# Mutations at the interface of a minibinder and a PepSY-like protein

## The covered surface

The binder covered a surface built mainly from strands, bordered by loops and helical segments, on a PepSY-like domain-containing protein from Segetibacter sp. All structures and binding changes were computed from modelled complexes, and none was measured.

Target sequence: MKNLLVLIVLSTTVVCCNEHELKEKDVPASVKEAFKKQFPEAKEVEWNNEEGKFEASYEQNDKEMSTVFSAAGVAEETEIEIKKEELPAAALTYISQNYKDEKIDETAKITKANGEINFEAEVKKTDLIFDANGNFLLSKDVKEEDKD

Starting minibinder, 81 residues: NAEEEMRELREEYRRLMERLLEKDPEAWQALFVVDAMAPPGDDEEVEKKAERLEKKVKDPEVREILEKYKKVLRKMRRLQQ

Backbone model:
């Protein structure tokens, strides 16, 4: 069960209360084809519907990852687990100043289709989003995931 | 200044990626995947991939995009030194 990956993916994307795990057969062929081509060594693949888009949650190279596809099979963003030390220094400073003594639970790099990079850190059930330079952009509360 | 120059380079980078997606989705996808898998702040594998694609792609407009893409990466790298 990919509980940690599911939590990361749901907390970093806009999650509505109607999120639903999909069986592979319910994913458009174009999306499955694009995913196989992009991440041929992905393991533990789970699919979710996310407001008309298709999200793959998976593991590759011992890293938890997710990718959101349009219905046409174009990847819109990919998240990859990183070490917290790989966050920009400005992001680490922001966290230490605003979440004093709090543990950083999860960290990720987000790559968008246009090449824009964001960083995400989960602190105290809140996802903090930073730009490529480590400047704070926004925060989101982490929502409880569906259990199997 | 260096901060303003970096901002302009990042904007040019985004425009090149958008053009590439429009003109050659397969080349775009190859760069996107390598960039997504790269360690933060490390663009050497992305540049190598762009170089390989440039040699393989036949469309001269796409080849020009890939060449400019590599130049932007190099300029951004120099500014970070």
């Amino acid at each position: 069960m990919k509980n940690l990956l599911v939590l990361i993916v749901l907390s970093t994307t806009v999650v509505c209360c109607n999120e639903h795990e999909l069986k592979e057969k319910d994913v458009p062929a174009s999306v499955k084809e694009a995913f196989k081509k992009q991440f041929p060594e992905a393991k533990e693949v789970e699919w979710n519907n996310e407001e008309g888009k298709f999200e793959a949650s998976y593991e590759q190279n011992d890293k938890e990852m997710s990718t959101v596809f349009s219905a046409a099979g174009v990847a819109e963003e990919t998240e990859i687990e990183i070490k917290k030390e790989e966050l920009p220094a400005a992001a680490l400073t922001y966290i230490s100043q605003n979440y004093k003594d709090e543990k950083i639970d999860e960290t990720a790099k987000i790559t968008k289709a246009n090449g824009e990079i964001n960083f995400e850190a989960e602190v105290k059930k809140t996802d903090l989003i930073f730009d490529a330079n480590g400047n704070f952009l926004l925060s989101k509360d982490v929502k409880e995931e569906d259990k199997d | 200044n260096a901060e303003e120059e970096m901002r302009e380079l990042r904007e040019e980078y985004r425009r090149l990626m958008e053009r590439l997606l429009e003109k050659d989705p397969e080349a775009w996808q190859a760069l996107f995947v390598v960039d997504a898998m790269a360690p933060p702040g490390d663009d050497e594998e992305v540049e190598k991939k762009a170089e390989r694609l440039e040699k393989k792609v036949k469309d001269p407009e796409v080849r020009e995009i890939l060449e400019k893409y590599k130049k932007v990466l190099r300029k951004m790298r120099r500014l970070q030194q």

Binder helix 1 lay against target Asn114 and Gly115. Helix 2 ran across the strands around target Thr78 and Thr111, and the following loop reached target Lys109 and Phe119. Each step mutated the running best, initially the starting design, and was compared with it.

## The loop after helix 2

In step 1, with p.Ala38Val, predicted binding weakened sharply. Like alanine, valine hydrogen-bonded through its backbone to target Lys109, but neighbouring binder Met37 lost its packing against target Ile80. The branched side chain may have strained the turn out of the helix. Alanine was retained.

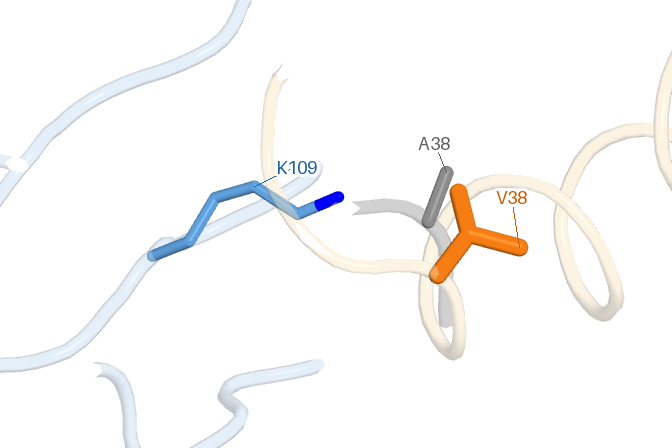
Binder p.Ala38Val beside target Lys109, with the old side chain in gray, the new one in orange and the target in blue. Throughout, dashed lines are the polar contacts of just the one model drawn; some don't hold up in repeat predictions, and the text doesn't count them.

Step 2 introduced p.Pro40Leu, which in this binder greatly reduced predicted binding. Proline had rested against target Ile82, Glu86 and Phe119, whereas leucine found no stable partner. Binder Gln29 also lost its hydrogen bond to target Gln38, and binder Ala36 its contact with target Thr111, suggesting that the rigid proline helped to seat the helix. The mutation was discarded.

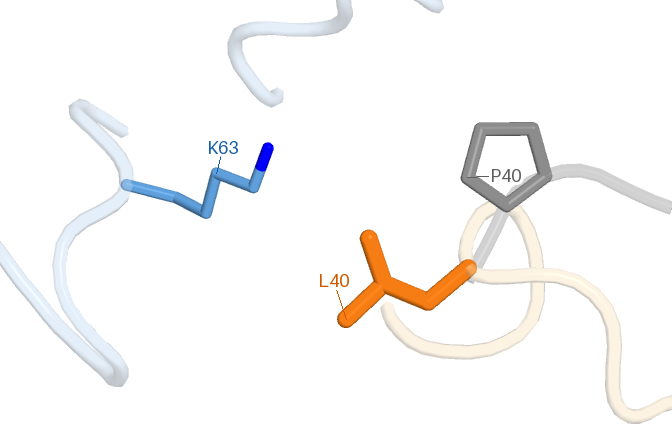
Binder p.Pro40Leu with target Lys63, the earlier binder superposed on the new pose.

## Helix 2 and its flanks

In step 3, p.Phe32Ser pushed computed binding steeply downward. From helix 2, the phenyl ring had contacted target Ala75, Glu77, Thr78, Thr111, Lys112 and Ala113. Serine, probably too small to fill this site, made no lasting contact, and the bond from binder Gln29 to target Gln38 disappeared. The running best was unchanged.

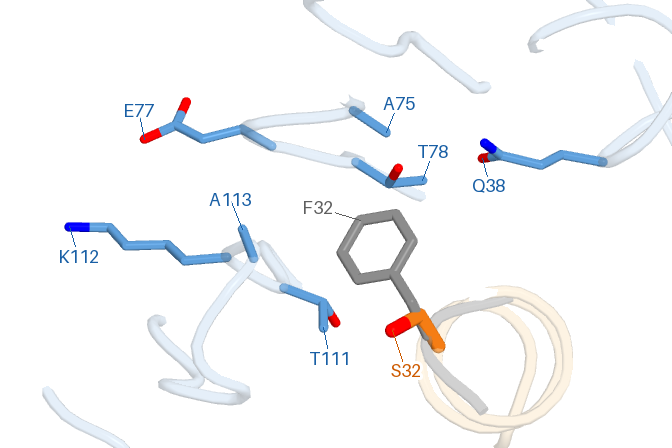
Binder p.Phe32Ser among target Ala75, Glu77, Thr78, Thr111, Lys112 and Ala113.

In step 4, the p.Phe32Tyr change increased the binder's predicted affinity. Tyrosine preserved most of the ring packing and added hydrogen bonds to the backbone and side chain of target Thr78. Its hydroxyl plausibly satisfied polar groups that phenylalanine could only cover. Binder Met37 gained contact with target Gln60, while binder Trp28 and Val33 parted from target Val74 and Phe39, respectively. This design became the running best.

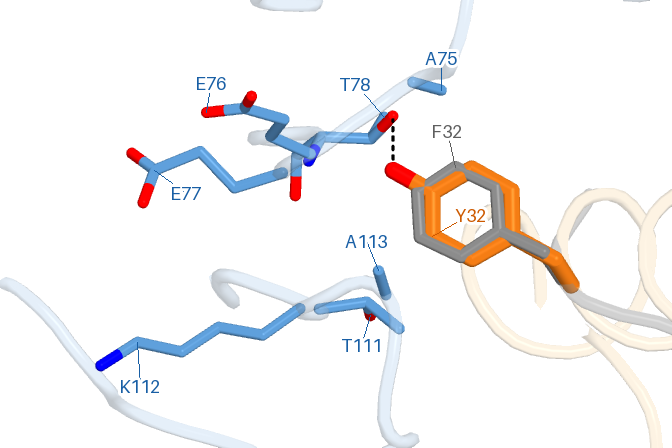
Binder p.Phe32Tyr among target Ala75, Thr78, Thr111 and Ala113.

Under p.Trp28Val and p.Ala36His, in step 5, the modelled interface became much weaker. Binder Trp28 had packed against target Ala75 and Ala113, bonding to the latter's backbone, and binder Ala36 had sat against target Thr78 and Thr111. The variant could not be placed reliably, so its contacts were unknown. Loss of the indole or crowding at position 36 could have been responsible, and neither mutation was kept.

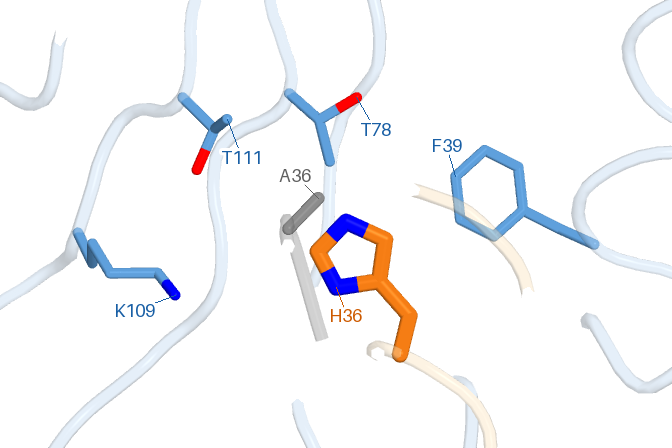
Binder p.Ala36His, overlaid on the earlier design's pose, with target Phe39, Thr78, Lys109 and Thr111.

With p.Ala36Asn and p.Pro39Asp, in step 6, predicted binding fell greatly. Binder Pro39, in the loop, had only grazed target Glu86 and Lys109, and the variant again had no dependable placement. Asparagine may have been too bulky for alanine's place against the target threonines, or the loop may have needed proline's stiffness. The pair was dropped.

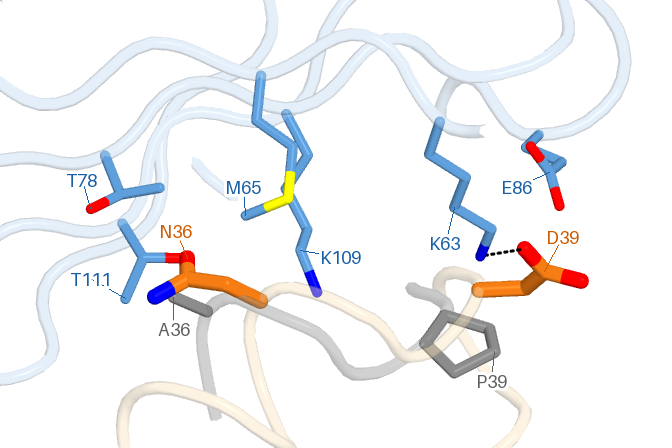
Binder p.Ala36Asn and p.Pro39Asp with target Thr78, Glu86, Lys109 and Thr111.

Step 7 combined p.Arg14Ile and p.Tyr32Arg, which strongly reduced predicted binding. On helix 1, isoleucine maintained the contact with target Asn114. Arginine at position 32 merely brushed target Thr111, Lys112 and Ala113 and lacked the bonds to Thr78, while binder Gln29 lost its bond to target Gln38. A flexible, charged chain was probably a poor replacement for the ring, although its effect was not isolated. Both mutations were rejected.

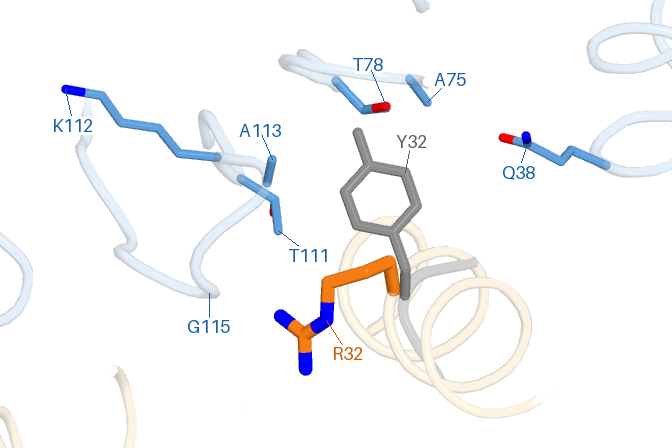
Binder p.Tyr32Arg with target Thr78, Thr111, Lys112 and Ala113.

In step 8, p.Gln29Met and p.Tyr32Leu pushed computed binding far downward. No trustworthy arrangement of the complex emerged. Neither new side chain could supply the hydrogen bonds its predecessor had made to target Gln38 or Thr78, which may explain the loss. The running best stood.

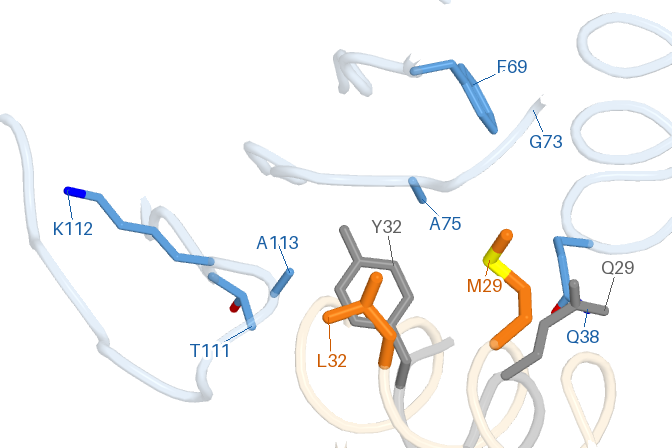
Binder p.Gln29Met and p.Tyr32Leu with target Gln38, Ala75, Thr111 and Ala113.

## The loop and helix 1

In step 9, the p.Ala38Trp change greatly decreased predicted affinity. The loop's backbone bond to target Lys109 persisted, and binder Tyr32 even gained a bond to the backbone of target Thr111, so the contacts did not explain the result. Together with the valine variant, it suggested that position 38 suited a small residue. Alanine stayed.

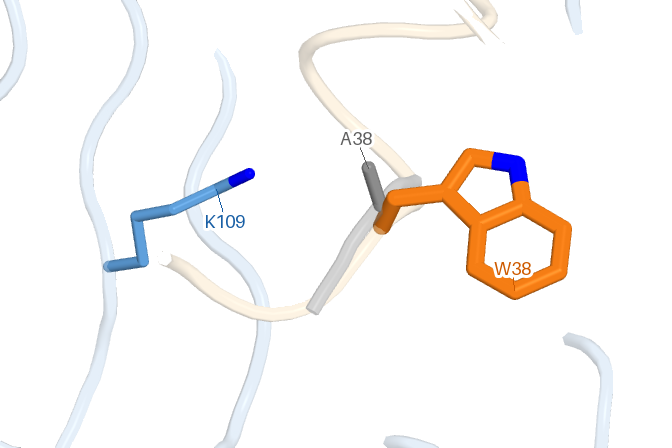
Binder p.Ala38Trp beside target Lys109.

With p.Glu18Gln and p.Pro40Phe, in step 10, predicted binding weakened markedly. On helix 1, glutamine scarcely reached target Asn114, against which glutamate had packed. Phenylalanine kept contact with target Phe119 but exchanged Ile82 and Glu86 for Ile117 and Ala132, perhaps displacing the loop. New contacts from binder Arg14 to target Glu116 and from binder Tyr32 to the target Thr111 backbone did not compensate, and the pair was discarded.

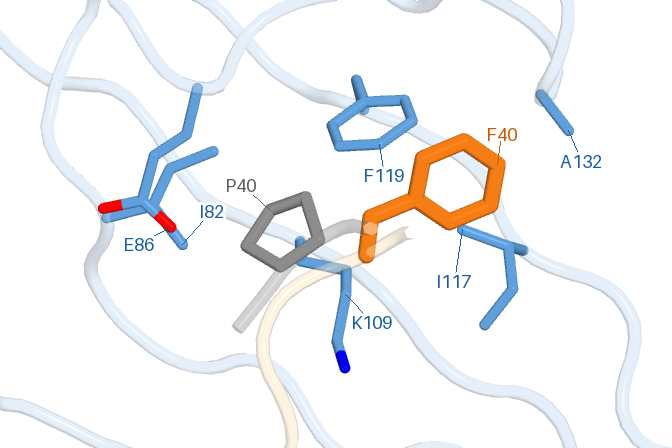
Binder p.Pro40Phe with target Ile82, Glu86, Ile117, Phe119 and Ala132.

Step 11 introduced p.Pro40Glu, which sharply reduced predicted binding. Of proline's partners, glutamate retained only target Phe119, although binder Arg14, Trp28 and Tyr32 gained contacts. Repulsion from target Glu86 was possible, but loss of proline's compact, rigid ring better fitted all the replacements here. Proline was kept.

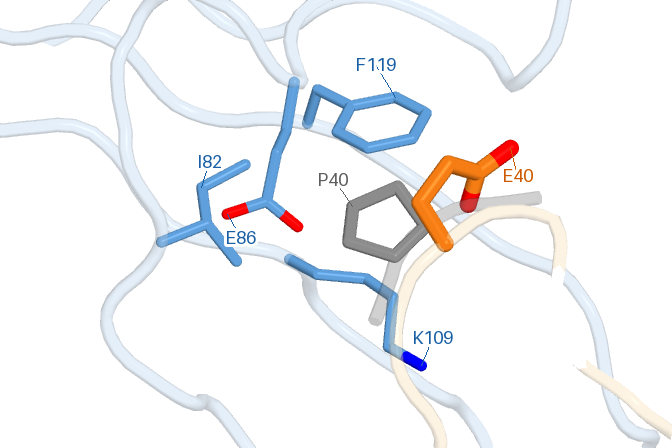
Binder p.Pro40Glu with target Ile82, Glu86, Lys109 and Phe119.

## The face formed by helices 1 and 2

In step 12, p.Arg10Lys and p.Tyr32Trp drove computed binding steeply downward. Lysine preserved the hydrogen bond from helix 1 to target Asn133. Tryptophan packed broadly in the tyrosine site and bonded to the backbone of target Lys112, but lost the bonds to Thr78. Aromatic bulk alone therefore seemed insufficient, though lysine may have contributed to the decline. Neither mutation was adopted.

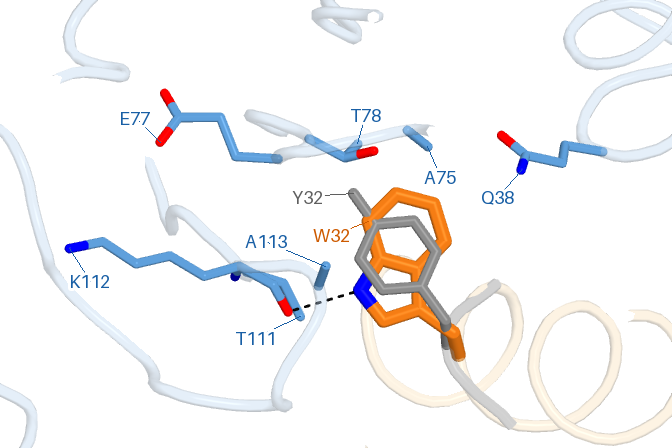
Binder p.Tyr32Trp among target Ala75, Glu77, Thr78, Thr111, Lys112 and Ala113.

In step 13, p.Arg10Gln and p.Asp35Leu increased the binder's predicted affinity. Glutamine still bonded to target Asn133. On helix 2, leucine kept aspartate's backbone bond to target Lys109 and added packing against Thr111, Gly115 and Ile117. Binder Arg14, Met17 and Trp28 gained contacts with target Glu116, Gly115 and Val74, respectively, while binder Met37 left target Gln60. Burial of nonpolar surface by leucine was a plausible cause, but the mutations were not tested separately. Both entered the running best.

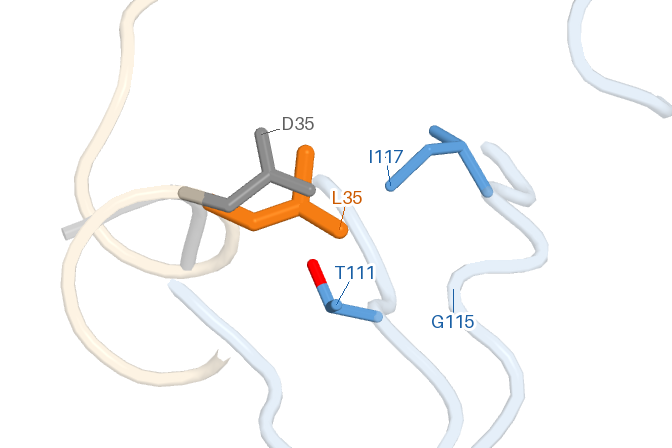
Binder p.Asp35Leu with target Thr111, Gly115 and Ile117.

Under p.Leu21Trp, in step 14, the modelled interface became neither appreciably stronger nor weaker. Leucine, on helix 1, had packed against target Val74, which tryptophan only skimmed. That contact apparently mattered little, and leucine was retained.

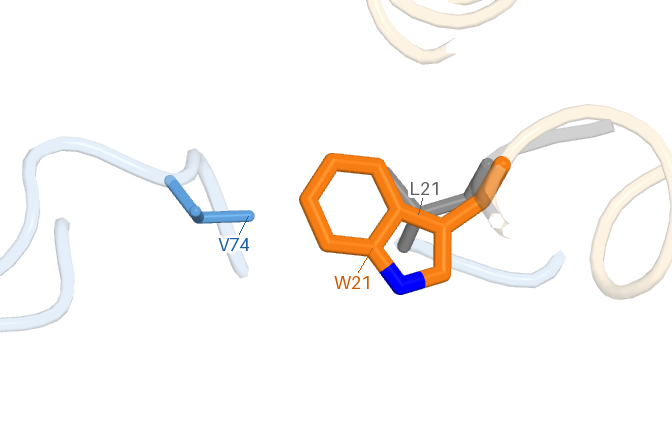
Binder p.Leu21Trp beside target Val74.

With p.Tyr32Lys, in step 15, predicted binding weakened greatly. Lysine made only glancing contact with target Ala75 and Ala113, giving up tyrosine's packing and its hydrogen bonds to Thr78 and the Thr111 backbone. Binder Arg14, Glu18 and Leu21 also lost contacts, suggesting that the ring had helped to position helix 1. Tyrosine stayed.

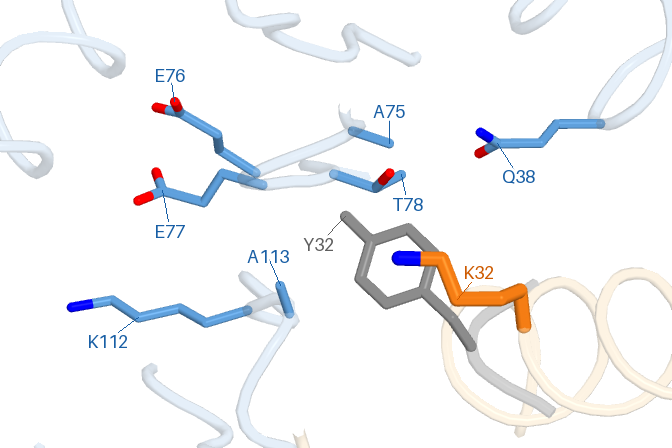
Binder p.Tyr32Lys with target Ala75, Thr78, Lys112 and Ala113.

Step 16 paired p.Gln10Arg with p.Tyr32His, which in this binder reduced predicted binding. The restored arginine lightly touched target Ala132 and Asn133 without glutamine's hydrogen bond. Histidine bonded to target Thr78 and packed against it and Thr111, but lacked tyrosine's bonds to the target backbone and its reach to Ala75 and Ala113. Binder Val33 regained contact with target Phe39. The smaller polar ring may have been a partial substitute, although the effects of the mutations could not be separated. Neither was carried forward.

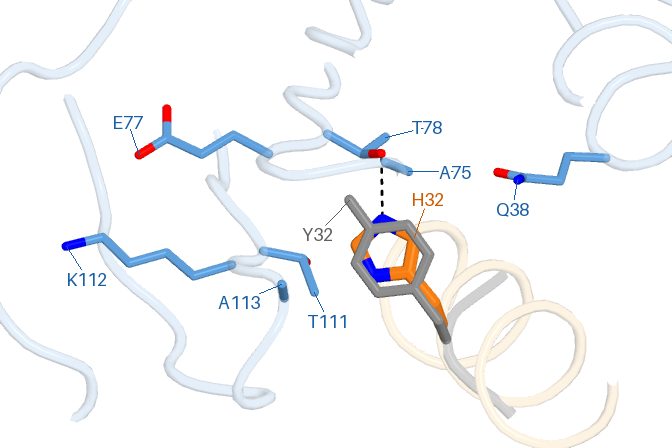
Binder p.Tyr32His with target Ala75, Thr78, Thr111 and Ala113.

## The interface as a whole

The best design overall arose in step 13 and carried p.Arg10Gln, p.Phe32Tyr and p.Asp35Leu. Its interface was modelled with confidence, and its predicted binding was far better than that of the starting design.

Final sequence: NAEEEMRELQEEYRRLMERLLEKDPEAWQALYVVLAMAPPGDDEEVEKKAERLEKKVKDPEVREILEKYKKVLRKMRRLQQ

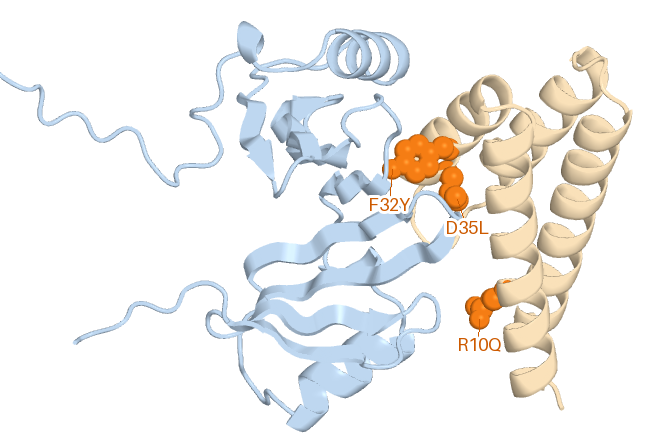
The final complex, with the target in pale blue, the binder in pale orange and the side chains that differ from the start as orange spheres.

The predictions favored an interface centred on binder helix 2, with tyrosine at position 32 supplying both ring packing and hydrogen bonds to target Thr78. Designs with small, aliphatic, positively charged or other aromatic residues there fared worse. Nonpolar leucine at position 35, facing target Thr111, Gly115 and Ile117, was favored jointly with glutamine at position 10.

Around this core, the predictions favored a small alanine at binder position 38 and a rigid proline at position 40, and argued against bulkier residues at either or an acidic one at 40. They also supported keeping the binder's aromatic Trp28, hydrogen-bonding Gln29 and small Ala36, although that evidence came only from paired mutations. Position 21 tolerated a larger side chain without predicted benefit.